Client: The target is Protein yippee-like, from Mesangiospermae.

Target sequence: MAEGAVGPRLYCCFKCRNLVSCHDDIVSKTFRANNGRAILFSHAMNIILGPKEDRQLITGVHTIADVYCSDCGELLGWKYWKAYEESQKYKEGKIVLENFKIVKENW

Starting minibinder: MSAEERAANREAKRISAGKDKEYGKEFEKFMDRMEEASRNGTEAQLRAVSKEFRKKFAEYAKEVVKLLRKNGLSLKAAKAYSMSVLANYQ

Computed backbone of the complex, before any changes:
Amino acid sequence: MAEGAVGPRLYCCFKCRNLVSCHDDIVSKTFRANNGRAILFSHAMNIILGPKEDRQLITGVHTIADVYCSDCGELLGWKYWKAYEESQKYKEGKIVLENFKIVKENW
Amino acid sequence: MSAEERAANREAKRISAGKDKEYGKEFEKFMDRMEEASRNGTEAQLRAVSKEFRKKFAEYAKEVVKLLRKNGLSLKAAKAYSMSVLANYQ
Repeated sequence: MAEGAVGPRLYCCFKCRNLVSCHDDIVSKTFRANNGRAILFSHAMNIILGPKEDRQLITGVHTIADVYCSDCGELLGWKYWKAYEESQKYKEGKIVLENFKIVKENW
Repeated sequence: MSAEERAANREAKRISAGKDKEYGKEFEKFMDRMEEASRNGTEAQLRAVSKEFRKKFAEYAKEVVKLLRKNGLSLKAAKAYSMSVLANYQ
């Protein structure tokens, strides 16, 4: 029996504990980015998006926007707006949060 | 992917399994180093580790394409496989 905490398993900003996503929104928990391990989420909340910018990533050109915590302003990751390689289009609309920038709550 | 592409990808995975395991260990070490630099290092140190990772990944991709071509896969199929490995990377 999973007899842990009541309610959803949450991810919060590591700095201020603002709620930013939940376990049910994980697309890939083994994502790997330039700054280390990360989680790809289908949705995030209580965030502010920076400007859209095209960047050359290891997997090709993407249009991304930086993702900031809405409460403390900490840079948490980025959102993929567009992926120019067909194999990477699954990322579009998704949000990467870096493992060292988030903490688990209610687990 | 077509049925033919899926079959070629399965064969590629079988042929590349040892290379994938070997390089996978290296990639995990790079993740540890990038996370350490992110937490306790400078921006310059992080950029340097990230550059090394990208170089190692490029090396892996070239070696896998070469291995798959040696084992009879088309260049198209070999490149497609190497790109599919990137699905969980930035």

Consultant: Every structure and binding change I describe is a computational prediction, not an experimental observation.

Client: Round 1 makes the binder replacement M34->N. Does it leave binding intact?

Consultant: The starting design has no reliable placement on the target, so M34's contacts are unknown. But yes, and predicted binding improves greatly. The new asparagine hydrogen-bonds to the target's own N34 and rests against target I58. A compact amide can both donate and accept hydrogen bonds, which probably helps fix helix 1 against these loop residues. This becomes the current lead.

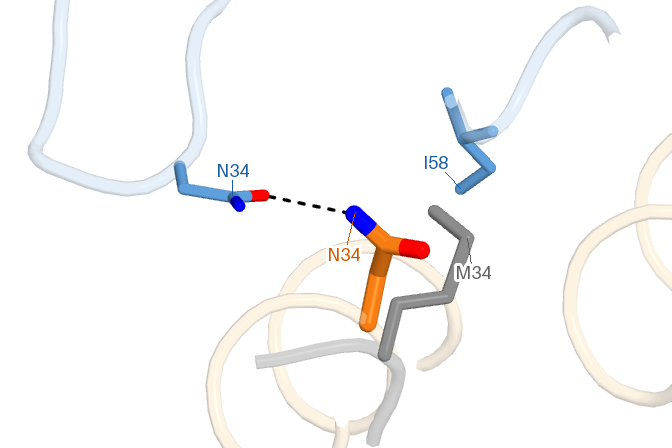
Binder M34->N near target N34 and I58, with the old binder overlaid on the new pose, the old side chain gray, the new one orange and target residues blue. These views use one predicted model apiece and draw its polar contacts as dashes; the text follows the consensus of the predictions, so the two can differ.

Client: Round 2 is R47->Q, in helix 2, where the arginine lies against target Q56. Tighter, looser or the same binding?

Consultant: About the same, as predicted. Glutamine also lies against Q56, suggesting that this contact needs no positive charge. The current lead keeps R47.

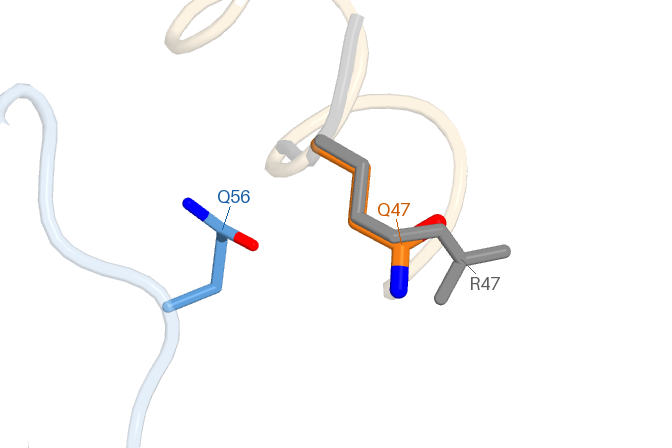
Binder R47->Q beside target Q56.

Client: Binder R54, also in helix 2, contacts target T59 and forms a salt bridge with target E85. What does R54->S do to the interaction in round 3?

Consultant: Nothing notable; the modelled interaction holds. Serine makes no lasting contact with the target, so the salt bridge appears dispensable, perhaps because water competes for both charges. The replacement is not kept.

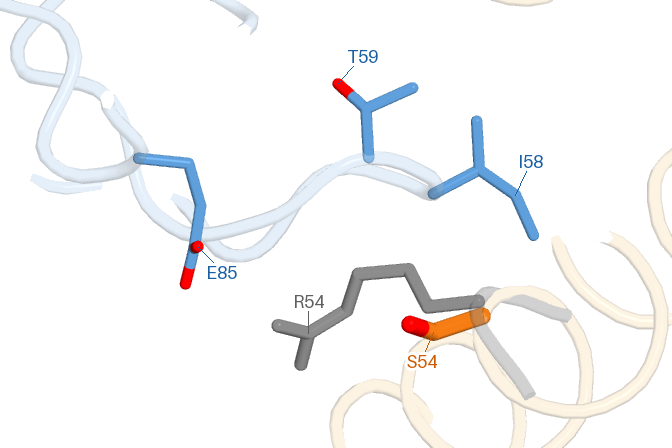
Binder R54->S with target I58, T59 and E85.

Client: In helix 3, binder L86 only grazes target T59, S87 and Q88. Will the target be bound less tightly after round 4's L86->Y?

Consultant: No, about equally tightly by prediction. Tyrosine settles against T59. Binder N88 gains contacts with target S28 and T30, and binder Q90 bonds to the backbone of target N34, while binder M83 leaves target S87. These changes may balance out, and the current lead stands.

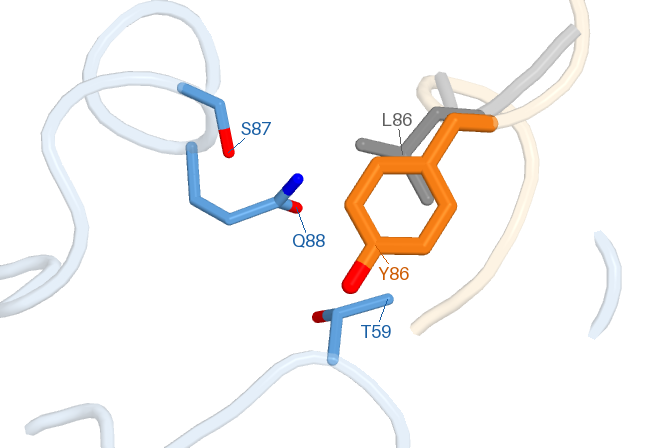
Binder L86->Y with target T59, S87 and Q88.

Client: Round 5 is F30->Y, in helix 1, where the phenylalanine just brushes target I58. Does binding stay intact?

Consultant: No, predicted binding is severely impaired. Tyrosine has the same marginal contact, which doesn't explain the drop. Among other shifts, binder S38 loses its hydrogen bond to target N34, while binder S50 gains one to the backbone of target G60. Possibly the added hydroxyl disturbs the binder's own packing. F30 stays.

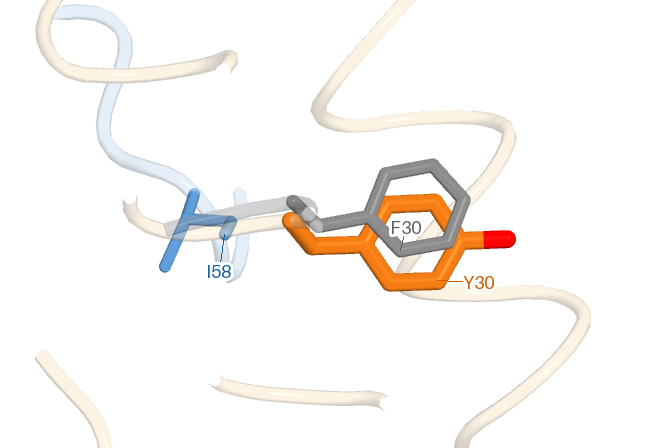
Binder F30->Y near target I58.

Client: Binder N34 hydrogen-bonds to target N34 and touches target I58. What is the verdict on N34->E in round 6: tighter, looser or the same?

Consultant: Far looser in the prediction, with no dependable bound arrangement left. Glutamate is longer, carries a charge and has no side-chain hydrogen-bond donor. Taken with the starting methionine, this suggests that the site prefers a short, neutral amide. The current lead retains asparagine.

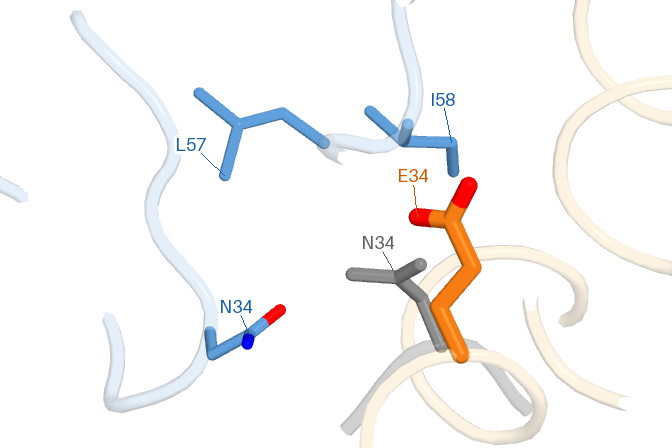
Binder N34->E, overlaid on the earlier design's pose, with target N34, L57 and I58.

Client: Round 7 combines E43->L + R54->K in helix 2. E43 hardly reaches target Q56, while R54 meets target T59 and E85. What happens to the interaction?

Consultant: It is predicted to tighten. Leucine packs against Q56, and lysine preserves both the T59 contact and the E85 salt bridge. Binder N88 also engages target S28 and T30, though it does so in round 4 without a net benefit. Better nonpolar packing along Q56 is a plausible reason, but neither replacement is tested alone. Both enter the current lead.

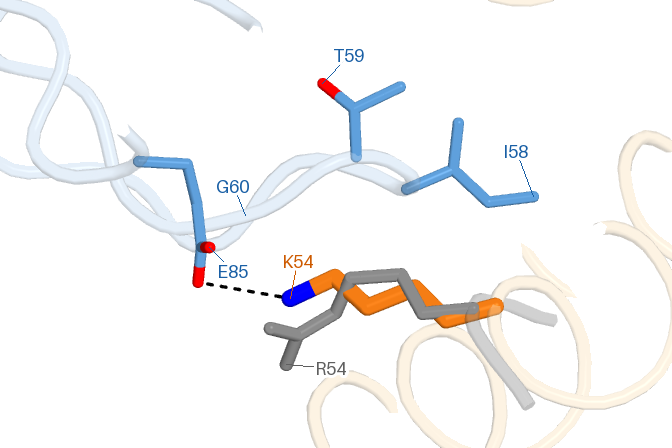
Binder R54->K with target I58, T59, G60 and E85.

Client: Round 8 is E35->A + A87->R. E35, in helix 1, leans on target N34; A87, in helix 3, touches target Y90 and bonds to it through its own backbone. Is the target held less tightly?

Consultant: Yes, less tightly, as modelled. Arginine keeps both Y90 contacts, but A35 has no stable partner. Binder N34 and S38 lose their hydrogen bonds to target N34, and binder N34 also leaves target I58. That points toward helix 1, although this pair cannot settle the cause. Neither is kept.

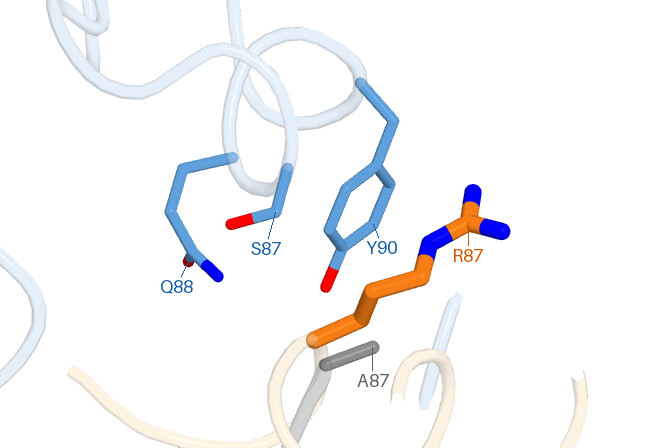
Binder A87->R with target S87, Q88 and Y90.

Client: Round 9 pairs E35->A + R47->Q, at residues touching target N34 and Q56 respectively. Does that leave binding intact?

Consultant: No, it greatly impairs computed binding. Glutamine maintains the Q56 contact, but alanine again falls short of the target, and the same contacts of binder N34 and S38 disappear. Since R47->Q is neutral in round 2, E35->A is the likelier cause. The current lead is unchanged.

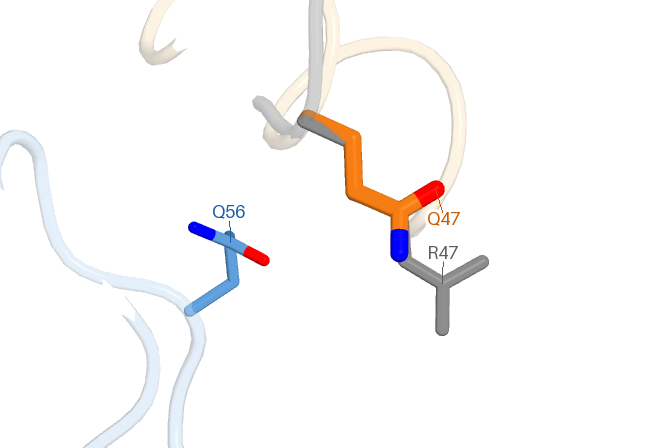
Binder R47->Q next to target Q56.

Client: Round 10 takes E35->A alone, replacing the glutamate that rests on target N34. Tighter, looser or the same?

Consultant: Much looser, by prediction. Alanine makes no persistent contact, and binder N34 again lets go of target N34 and I58. I infer that E35 helps hold its neighbour in a productive position, so it stays. The milder loss in round 8 hints that A87->R partly compensates there.

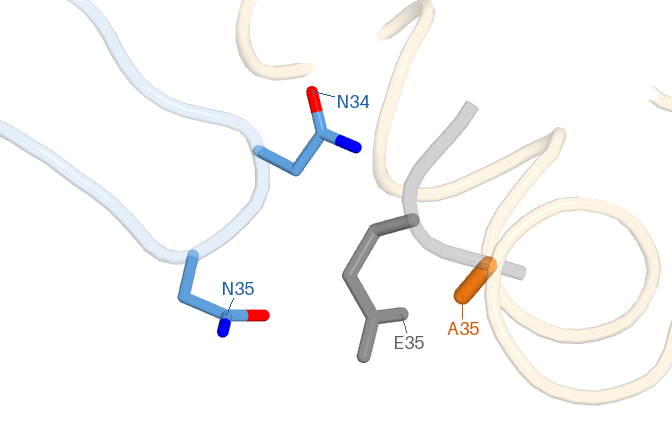
Binder E35->A with target N34 and N35.

Client: Round 11 applies R47->Q alone to the current lead, where the arginine still contacts target Q56. What does it do to the interaction?

Consultant: Nothing of note; predicted binding holds. Glutamine takes over the Q56 contact, so the position seems just as tolerant with L43 nearby. R47 remains.

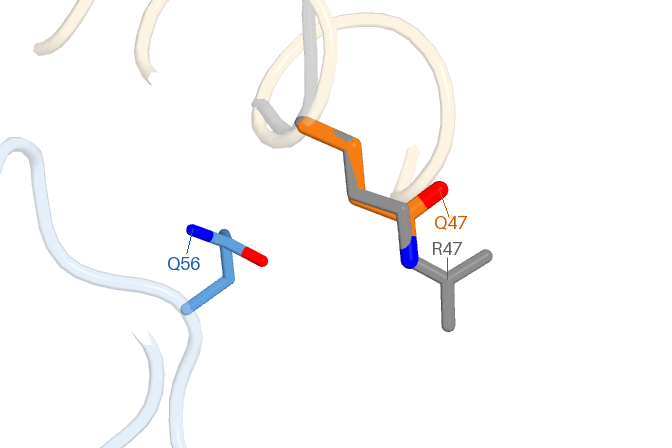
Binder R47->Q alongside target Q56.

Client: Round 12 is E35->L + V49->M. E35 sits against target N34, and V49, in helix 2, skims target I58. Will the target be bound less tightly?

Consultant: Yes, weaker binding is expected. Methionine now packs against I58, as do binder F27 and F30, but leucine finds no steady partner. Binder M31 loses target R32 and I58, and the hydrogen bond between the two N34 residues breaks. The added packing apparently cannot make up for this, though the replacements' separate effects are unknown. Both are set aside.

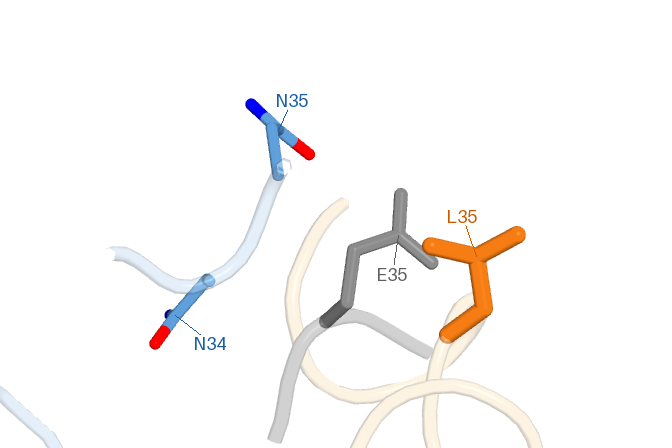
Binder E35->L with target N34 and N35.

Client: Binder M31, in helix 1, lies against target R32 and I58. Does binding survive M31->D in round 13?

Consultant: No, modelled binding suffers badly. Aspartate forms a salt bridge with R32 but gives up I58. Binder S38 loses its bond to target N34, and binder Q90 trades its backbone bonds to target R32 and Y80 for other contacts. A charge pair is probably a poor substitute for a flexible, nonpolar chain spanning both arginine and isoleucine. M31 is retained.

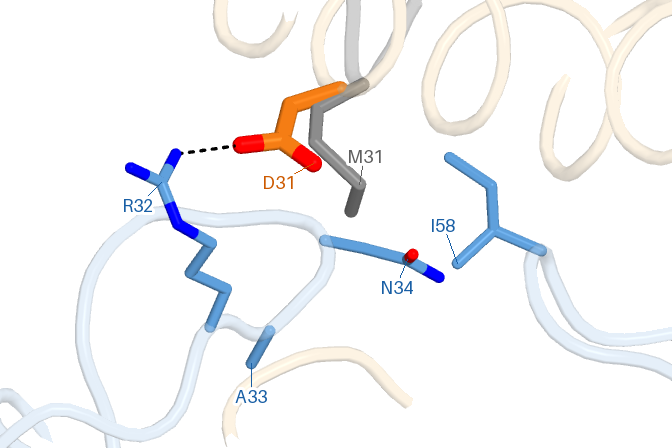
Binder M31->D with target R32, A33, N34 and I58.

Client: Round 14 is N34->M + S38->L. Both helix 1 residues hydrogen-bond to target N34, and binder N34 also touches target I58. Your verdict?

Consultant: Far looser, according to the prediction. The binder shifts, placing methionine against target N34, N35 and G36, and leucine against target F100. Binder M31 leaves target I58, and binder L46 leaves target Q56. Neither new side chain can replace the hydrogen bonds that likely set the alignment. This agrees with round 1, though the share due to S38->L is unknown. The current lead stands.

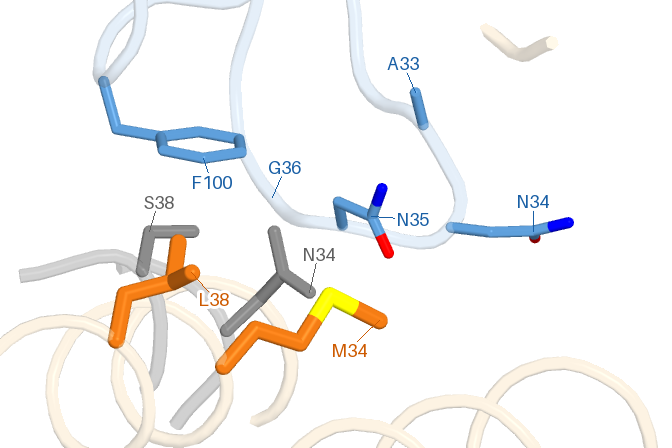
Binder N34->M + S38->L, with the old binder overlaid on the new pose, near target A33, N34, N35, G36 and F100.

Client: Binder L46, in helix 2, packs against target Q56. What does round 15's L46->Q do to the interaction?

Consultant: It loosens the predicted interaction sharply. Glutamine still touches Q56, but binder S50 loses its hydrogen bond to that residue, and binder N34 loses both its target contacts. Leucine's nonpolar bulk may keep the two helices properly seated. L46 stays.

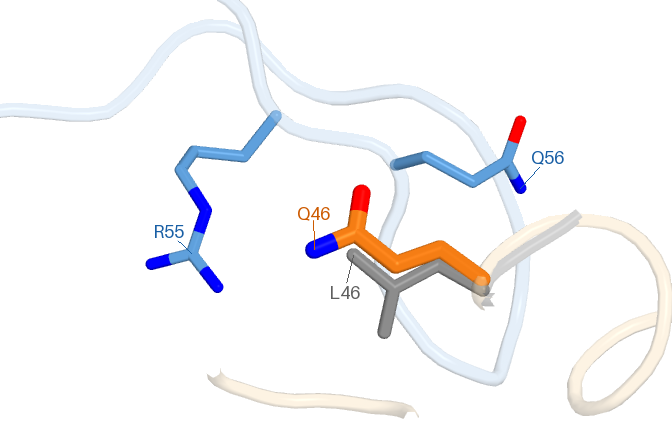
Binder L46->Q with target R55 and Q56.

Client: Round 16 is N34->S + F53->I. Binder N34 bonds to target N34, and both it and F53, in helix 2, rest on target I58. Is the target bound less tightly afterward?

Consultant: Yes, far less tightly, as computed. The binder moves: serine bonds to the backbone of target N34 and touches target N35, while isoleucine scarcely reaches target N34 and I58. Binder M31 loses I58, and binder E35 and S38 lose target N34. The smaller side chains may be unable to support the earlier arrangement, but their effects cannot be separated. Neither is adopted.

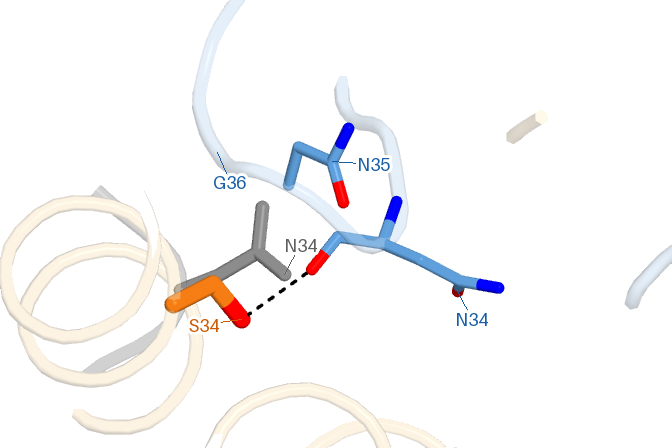
Binder N34->S, with the old binder overlaid on the new pose, near target N34, N35 and G36.

Client: Which design is best overall?

Consultant: The one from round 7, carrying M34->N + E43->L + R54->K. It has a confidently modelled interface and is predicted to bind far better than the start.

Final sequence: MSAEERAANREAKRISAGKDKEYGKEFEKFMDRNEEASRNGTLAQLRAVSKEFKKKFAEYAKEVVKLLRKNGLSLKAAKAYSMSVLANYQ

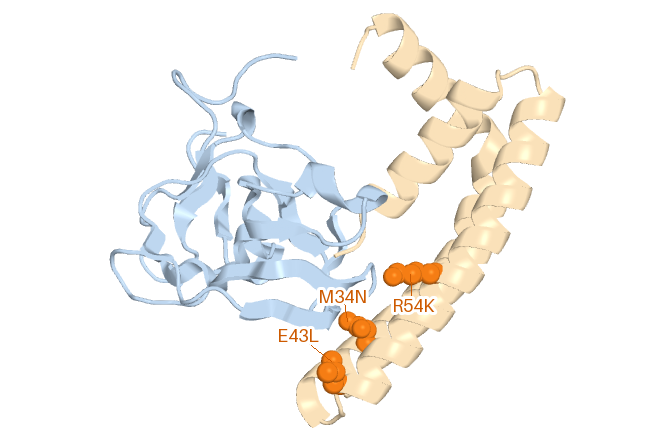
The whole final complex, with the target pale blue, the binder pale orange and side chains that differ from the start as orange spheres.

Client: What does this target want from a binder?

Consultant: The predictions favor precise polar contacts at target N34 beside nonpolar packing around target I58. In binder helix 1, that means asparagine at 34, glutamate at 35 and methionine at 31, with S38 adding a hydrogen bond. In helix 2, they favor leucine at 46 against target Q56 and the L43 and K54 pair, while S50 and F53 meet target I58. Binder residues 87 to 90 add backbone hydrogen bonds to target residues including R32, Y90 and K91, though their importance is not isolated.

Binder positions 47, 54 and 86 appear tolerant of the replacements tried. The predictions argue against tyrosine at 30, aspartate at 31, methionine or glutamate at 34, alanine at 35 and glutamine at 46. Above all, they favor preserving the hydrogen bonds around target N34 over gaining a salt bridge or extra packing at their expense.